# Fitting a helical minibinder to a Knr4/Smi1-like protein

An acidic surface poses an awkward chemical problem. Its carboxylates are well solvated, and a binder that covers them must repay the loss of water with well-placed charges or hydrogen bonds. The target here, a Knr4/Smi1-like domain-containing protein, mixes such groups with exposed loop backbone and aromatic rings. All structures and binding outcomes below are computed predictions, not experimental measurements.

Target sequence: MINELNTLIEKNINDGAEINIGQPVSFQTIEKAEILLGVRFPKSYILFLEKFGTIEIDGRSFAGLEPEQVNITGDVVSYTKYLRVDEGLPDQYIALDFQNGDYILCIDTSKFNDLQEAPLVLIDPVTKESSLVSGSFMDYLIDYLKG

Starting binder: DEEEEEEEERMLAEMREMLREMEEWLRELLEHVENDRERRRFERRYKRYLYYARAVEEALNDDPEKRRRKLFFFYFLIRYLYERVRTSYEKYRQ

Structure prediction before any mutation:
């Protein structure tokens, strides 16, 4: 998965994409983020954080972490907490992107499978209805980069 | 308190200036964009700008505690978007 992701990133850059990658994040920092949010992070999201931290692809950002600092403005912890308090987002969700105010792209940590993965859903910020968009963060990101 | 209100006013003024500048830059970038990938990139950023601008103005109608949380939260997001747009604009001008 990481090798395929790296190949797709390179292909997109060669095709003219602007891709901004953050910094690798330690296991300890990720564990702190899990504690602060009160949820377990799925395996592929942990792997993403450990290798990249954050990513922006042609203006589309996916929330992540910075090294050595948690709950700083703009990271996944602060973003998720903001949405819990001010938009009523249920606590099982990790918020990745609030698609220009339309829908919230989230990881649903209430639905872990036997592979330690949790699905990605779109949450209607008004009704809180969810719709499935991918079986894992890594699958979503790979599909997004394929176009 | 008065110190917090003054800091909030300075932060709001800075956010409004960043929003104004990046809107001007995005409009010019979109007018001259030559390929579909760049157009989609700038369109995403323009939609994000519109959302942030609306969110800031709506926050002014919230009670002081909620307003402060919203403004502080959006300040970081606006600053990040601003730097991305400024970088793109500077490359365009070069």
């Amino acid at each position: 998965m990481i090798n395929e992701l790296n190949t797709l990133i390179e292909k997109n850059i060669n095709d003219g994409a602007e891709i901004n990658i953050g910094q690798p994040v330690s296991f300890q920092t990720i564990e702190k983020a899990e504690i602060l949010l009160g949820v377990r992070f799925p395996k592929s999201y942990i792997l993403f954080l450990e290798k990249f931290g954050t990513i922006e692809i042609d203006g589309r950002s996916f929330a992540g972490l910075e090294p050595e600092q948690v709950n700083i403005t703009g990271d996944v912890v602060s973003y998720t907490k903001y949405l819990r308090v001010d938009e009523g987002l249920p606590d099982q969700y990790i918020a990745l992107d609030f698609q220009n105010g339309d829908y919230i792209l989230c990881i649903d940590t209430s639905k872990f499978n036997d592979l330690q993965e949790a699905p990605l859903v779109l949450i209607d910020p008004v009704t809180k209805e969810s719709s499935l968009v991918s079986g894992s963060f890594m699958d979503y990101l790979i599909d997004y980069l394929k176009g | 308190d008065e110190e917090e209100e003054e800091e909030e006013e300075r932060m709001l003024a800075e956010m409004r200036e960043m929003l104004r500048e990046m809107e001007e830059w995005l409009r010019e970038l979109l007018e001259h964009v030559e390929n579909d990938r760049e157009r989609r990139r700038f369109e995403r950023r323009y939609k994000r700008y519109l959302y942030y601008a609306r969110a800031v103005e709506e926050a002014l109608n919230d009670d002081p505690e909620k307003r402060r949380r919203k403004l502080f939260f959006f300040y970081f997001l606006i600053r990040y978007l601003y730097e991305r747009v400024r970088t793109s604009y500077e490359k365009y001008r070069q």

The 94-residue binder meets the target with its second and third helices. Each design makes replacements in the best sequence so far, called the reference, and is judged against it.

## Design 1: R48L+Y51F+Y80L

R48L+Y51F+Y80L is a probable wash for predicted binding. Binder position 48 trades a salt bridge to target D97 and a hydrogen bond to N100 for packing against Q99. Binder F51 touches the same target residues as the tyrosine, while L80 loses the hydrogen bond to target E56. These polar contacts seem dispensable in this combination. The start remains the reference.

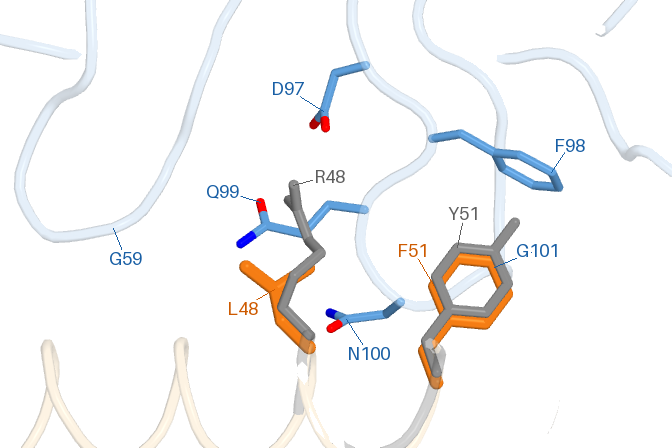
Y51F and R48L near target D97, F98, Q99 and N100, with old side chains gray, new ones orange and target residues blue. These views use one predicted model apiece and draw its polar contacts as dashes; only those that persist from model to model count as bonds in the text.

## Design 2: R84L

The R84L mutant should bind far less avidly than the reference. Binder R84 donates a hydrogen bond to target N20, whereas leucine only grazes target E18, and the binder settles into a different pose. A polar group here may help set the binder's orientation. The replacement is dropped.

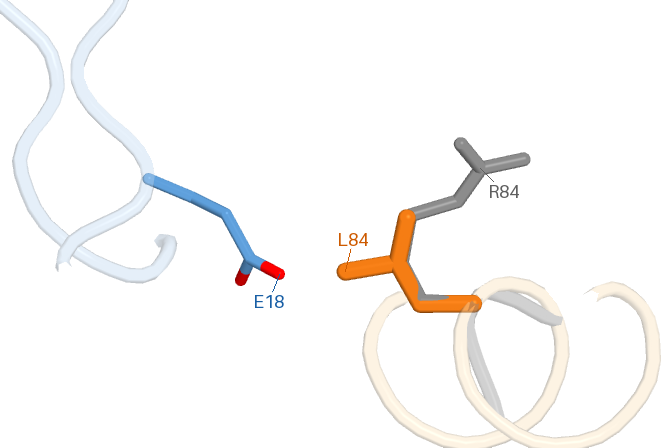
R84L beside target E18, with the reference binder laid onto this design's pose.

## Design 3: K47H+R48N+F76R

Modeling suggests that with K47H+R48N+F76R the binder loses affinity. Binder H47 rests against target N100, and N48 bonds to the backbone of target G59, giving up the D97 salt bridge. Binder R76 keeps contact with target T73 but not G74, and R84 gains a salt bridge to target E18. Design 1 tolerates losing the D97 bridge, so that loss alone is an unconvincing explanation. The reference stands.

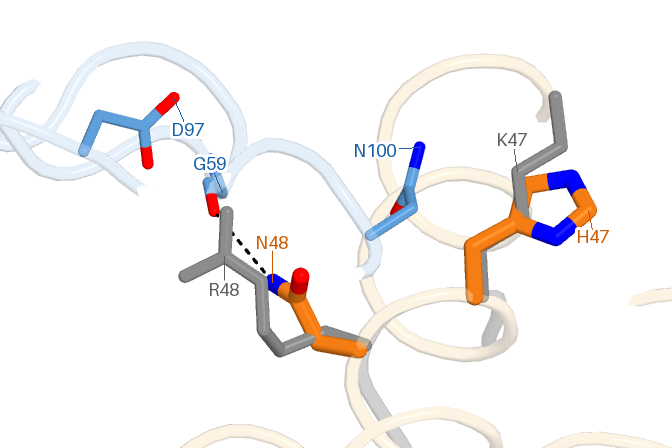
R48N and K47H with target G59, D97 and N100.

## Design 4: Y51F+F73Y+F76E

Y51F+F73Y+F76E makes predicted binding weaker. Binder F51 keeps its neighbors, but the ring at 73, previously against target Y79 and Y82, now meets T73 and Y82. Binder E76 touches only target T73, and K66 leaves target D86. The added hydroxyl at 73 may disturb the aromatic packing, though this replacement is not isolated. None is kept.

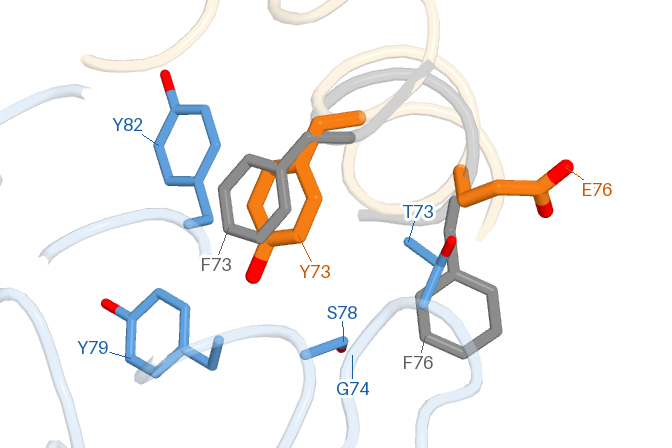
F73Y and F76E among target T73, G74, Y79 and Y82.

## Design 5: R48K+Y51H+F76E

Compared with the reference, R48K+Y51H+F76E produces tighter predicted binding. Binder K48 leaves target D97 and N100 for a salt bridge with E56 and hydrogen bonds to S61 and the G59 backbone. Binder H51 preserves the tyrosine's packing and adds a hydrogen bond to the backbone of target G101, while E76 again touches target T73.

The new polar contacts plausibly account for the gain, even with binder R44 now near the like charge of target R60, but no single replacement can take the credit. All three carry forward as the new reference.

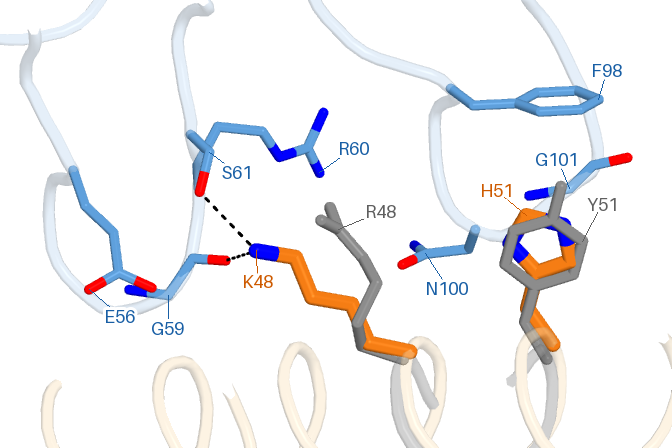
R48K and Y51H with target E56, G59, S61, F98 and G101.

## Design 6: R41W+H51Y+K70E

R41W+H51Y+K70E is a probable severe impairment, with no reliably modeled pose. In the reference, binder R41 pairs with target E18 and D58, H51 bonds to target G101, and K70 lies against target Y82. Removing positive charges and adding a negative one plausibly suits this acidic site poorly, but there are no trustworthy new contacts to inspect. The set is discarded.

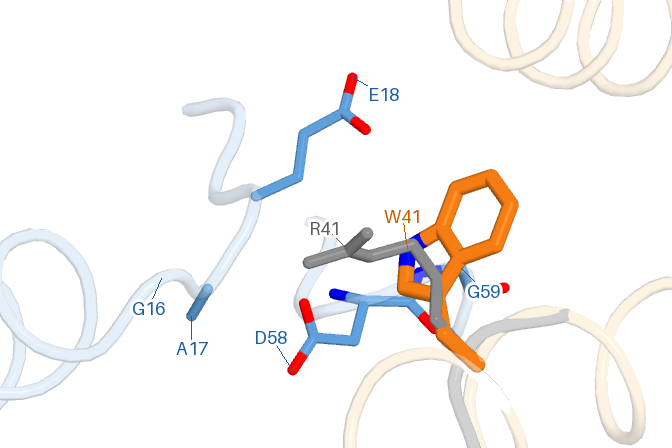
R41W with target G16, E18 and D58.

## Design 7: R37Q+R44A+Y80H

The R37Q+R44A+Y80H mutant is expected to bind much less avidly. Binder Q37 reduces the salt bridge with target D58 to a hydrogen bond and loses target N12. Binder A44 cannot supply the arginine's hydrogen bonds to target Y144 and the D58 backbone, and H80 scarcely reaches target E56. Since Design 1 tolerates losing Y80, the arginines are the likelier source of the cost. The reference is unchanged.

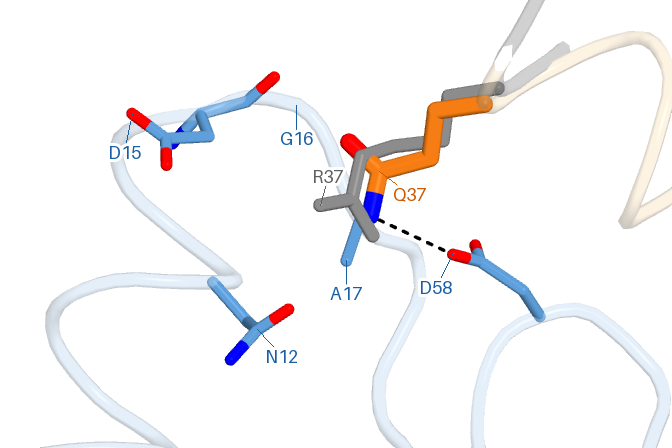
R37Q near target N12, A17 and D58.

## Design 8: R41S

With R41S, modeling suggests that the binder loses affinity. Serine bonds to the backbone of target D58, but the salt bridges to target E18 and D58 disappear, along with the hydrogen bond to the G16 backbone. Arginine's reach and charge apparently let it span these target loops as a short, neutral side chain cannot. R41 stays.

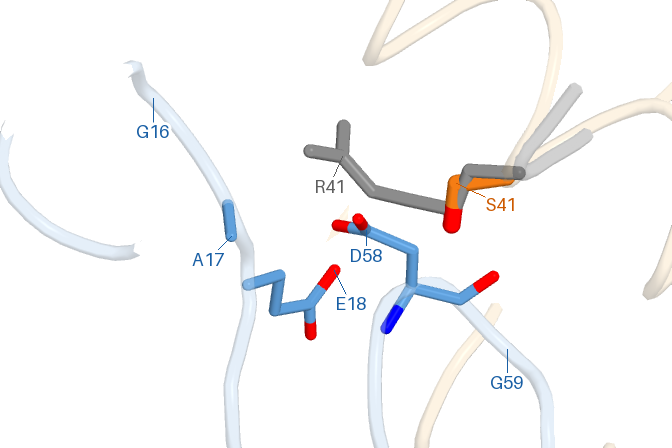
R41S beside target G16, E18 and D58.

## Design 9: K70F

K70F makes computed binding far weaker. Binder K70 lies against target Y82, which might seem a good partner for phenylalanine, yet the mutant finds no dependable pose. Lysine offers a flexible hydrocarbon stem to the ring and a positive tip near target D86, and the site may need that combination. K70 is retained.

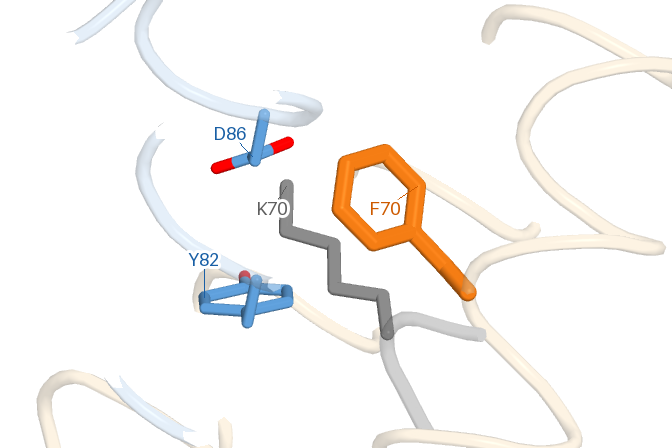
K70F with target Y82 and D86.

## Design 10: A55K

Set against the reference, A55K produces tighter modeled binding. Binder A55 has no lasting target contact, whereas lysine reaches target E87 and forms a salt bridge. Nearby, binder K48 switches from target E56 to D97, and H51 exchanges packing against target N100 and G101 for a hydrogen bond to D102. Recruiting an unused carboxylate is the simplest explanation, although these rearrangements may contribute. This design becomes the reference.

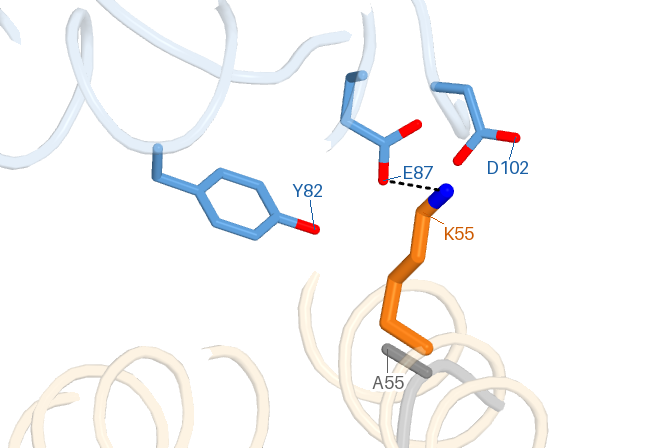
A55K with target Y82, E87 and D102.

## Design 11: R37K+R45F+L77G

R37K+R45F+L77G is predicted to be a major impairment. Binder K37 keeps the hydrogen bond to target N12 but loses the D58 salt bridge. Binder F45 trades salt bridges to target E18 and E56 for contact with G59, and G77 loses the leucine's packing against target Y79. Glycine also tends to destabilize helices, so several causes are possible. None carries forward.

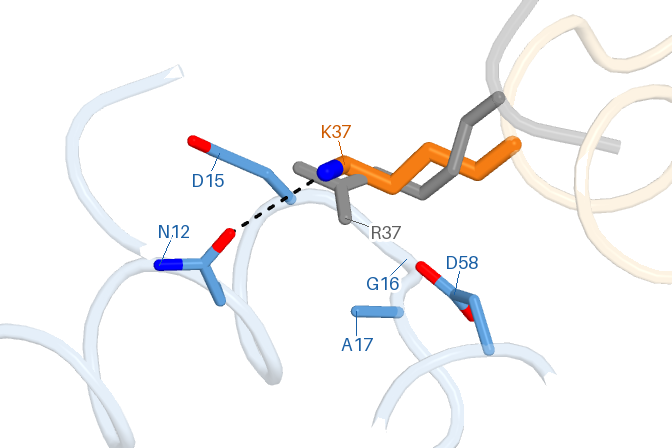
R37K near target N12, D15, A17 and D58.

## Design 12: R44D+F73S+R84Q

The R44D+F73S+R84Q mutant should bind far less avidly, and its placement is uncertain. Aspartate puts negative charge where binder R44 donates a hydrogen bond to the backbone of target D58, and serine removes the ring that meets target Y79 and Y82. Either seems more damaging than changing binder R84, which by now only brushes target N20 and E56. The reference holds.

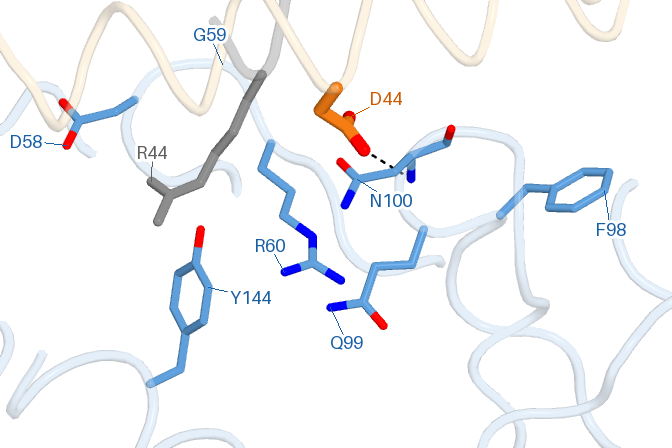
R44D among target D58, G59, R60 and Y144.

## Design 13: Y92S

Modeling suggests that the binder retains its affinity with Y92S. Neither side chain makes a persistent target contact, so there is probably little to gain or lose at this end of helix 3. The reference keeps Y92.

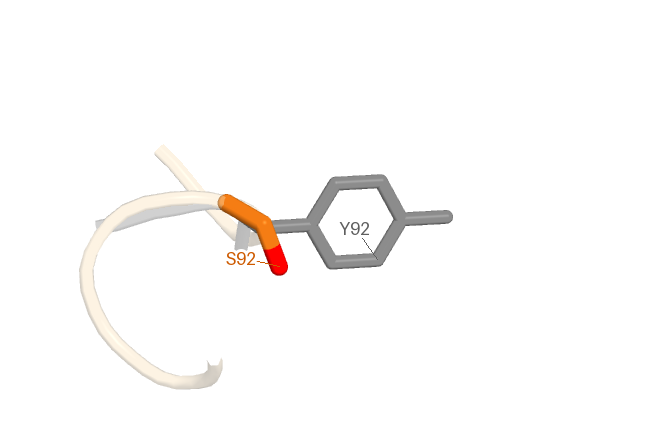
Y92S, with no target residue near enough to draw.

## Design 14: R69M+E76D+R84F

R69M+E76D+R84F makes predicted binding much weaker. Binder M69 lies against target Y82 and V85 but gives up the salt bridge to D86. Binder D76 adds a hydrogen bond to target T73, and F84 remains at the margin. Binder K55 picks up target D86, while K48 loses target D97. The missing charge at 69 is one suspect and, given Design 2, a hydrophobic residue at 84 is another. The set is dropped.

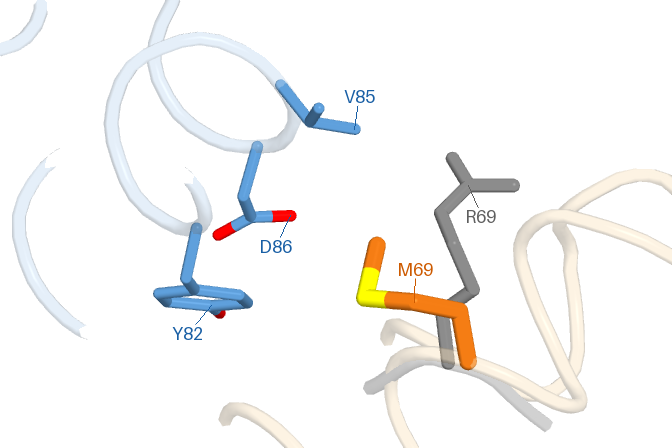
R69M beside target Y82, V85 and D86.

## Design 15: R45Y

Relative to the reference, R45Y produces about equivalent computed binding. Tyrosine rests on target G59 and abandons the salt bridges to E18 and E56. Binder K48 takes over target E56, which may compensate, although R41 also loses its bridge to target D58. A salt bridge seen in a model is therefore not necessarily essential. The reference keeps R45.

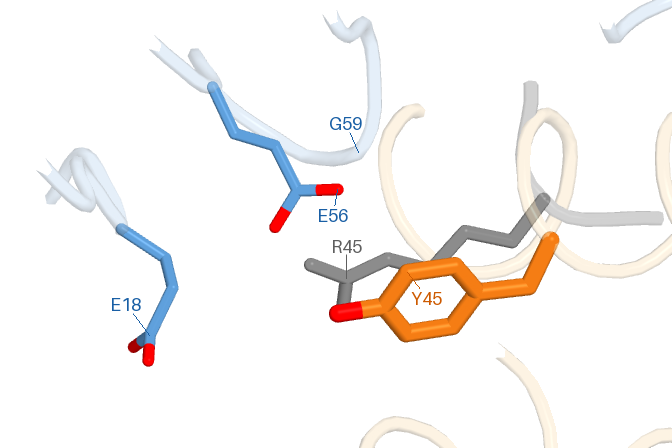
R45Y with target E18, E56 and G59.

## Design 16: R37E+R40E+R41Q

For R37E+R40E+R41Q, the prediction is a severe impairment, with no credible pose. In the reference, binder R37 and R41 pair with target D58, and R40 skims it. Turning this positive cluster negative probably replaces attraction with repulsion, consistent with the cost of R41S. The arginines stay.

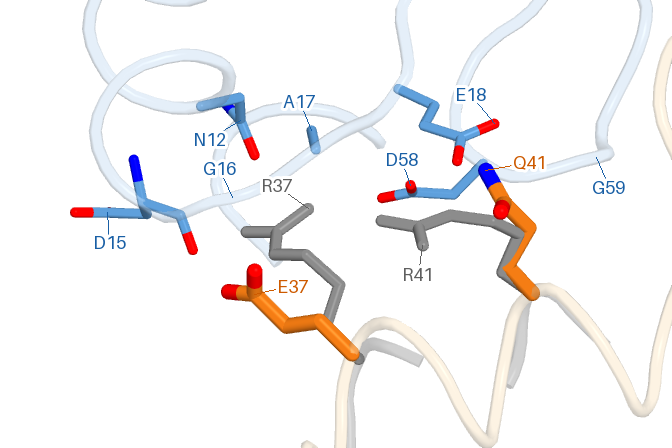
R41Q and R37E near target D15, E18 and D58, with this design laid onto the reference pose.

## Design 17: R84Q

The R84Q mutant should bind about as well as the reference. Arginine's fleeting contacts with target N20 and E56 give way to a hydrogen bond from glutamine to E56. Polarity may matter more than charge here, though the contrasting R84L result comes from an earlier reference. The replacement is not adopted.

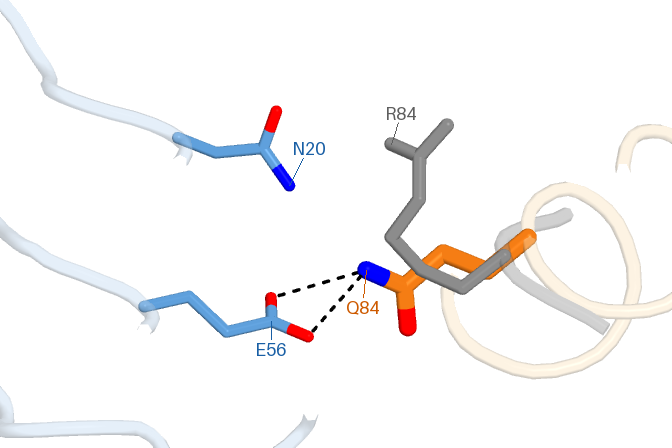
R84Q with target N20 and E56.

## The resulting binder

The best design overall is Design 10, which carries R48K+Y51H+A55K+F76E. It is predicted to bind better than the start, with a confidently modeled interface.

Final sequence: DEEEEEEEERMLAEMREMLREMEEWLRELLEHVENDRERRRFERRYKKYLHYARKVEEALNDDPEKRRRKLFFFYELIRYLYERVRTSYEKYRQ

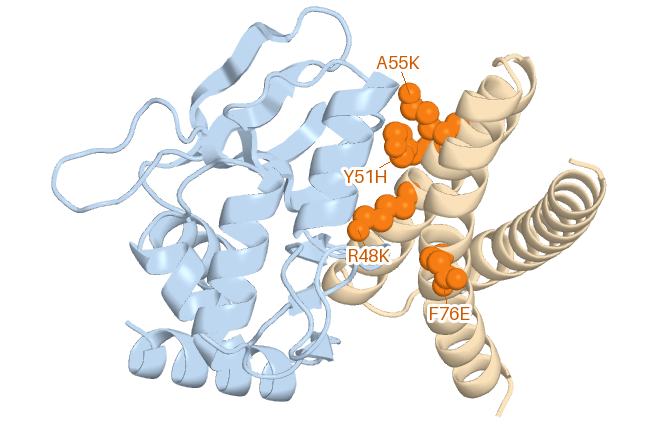
The whole final complex, with the target pale blue, the binder pale orange and side chains that differ from the start as orange spheres.

## What this target wants

The predictions favor long, positive side chains along binder helix 2. R37, R41 and R44 surround target D58 and bond to loop backbone, with the clearest evidence for R41. Lysine at binder position 55 extends the interface to target E87. Binder K48 and H51 supply polar contacts around target D97 and D102, and are favored as a set with E76.

On helix 3, the predictions favor binder K70 against target Y82 and D86. Binder R69, paired with target D86, and the hydrophobic F73 and L77, against target Y79, also look worth keeping, though that evidence comes from combined replacements. Binder position 84 appears to prefer a polar residue, while 45 accepts tyrosine and 92 accepts serine.

The changes to avoid, by these predictions, are shortening or acidifying the binder's arginine cluster, putting phenylalanine at 70, and assuming that added hydrophobic contact will repay a lost polar one.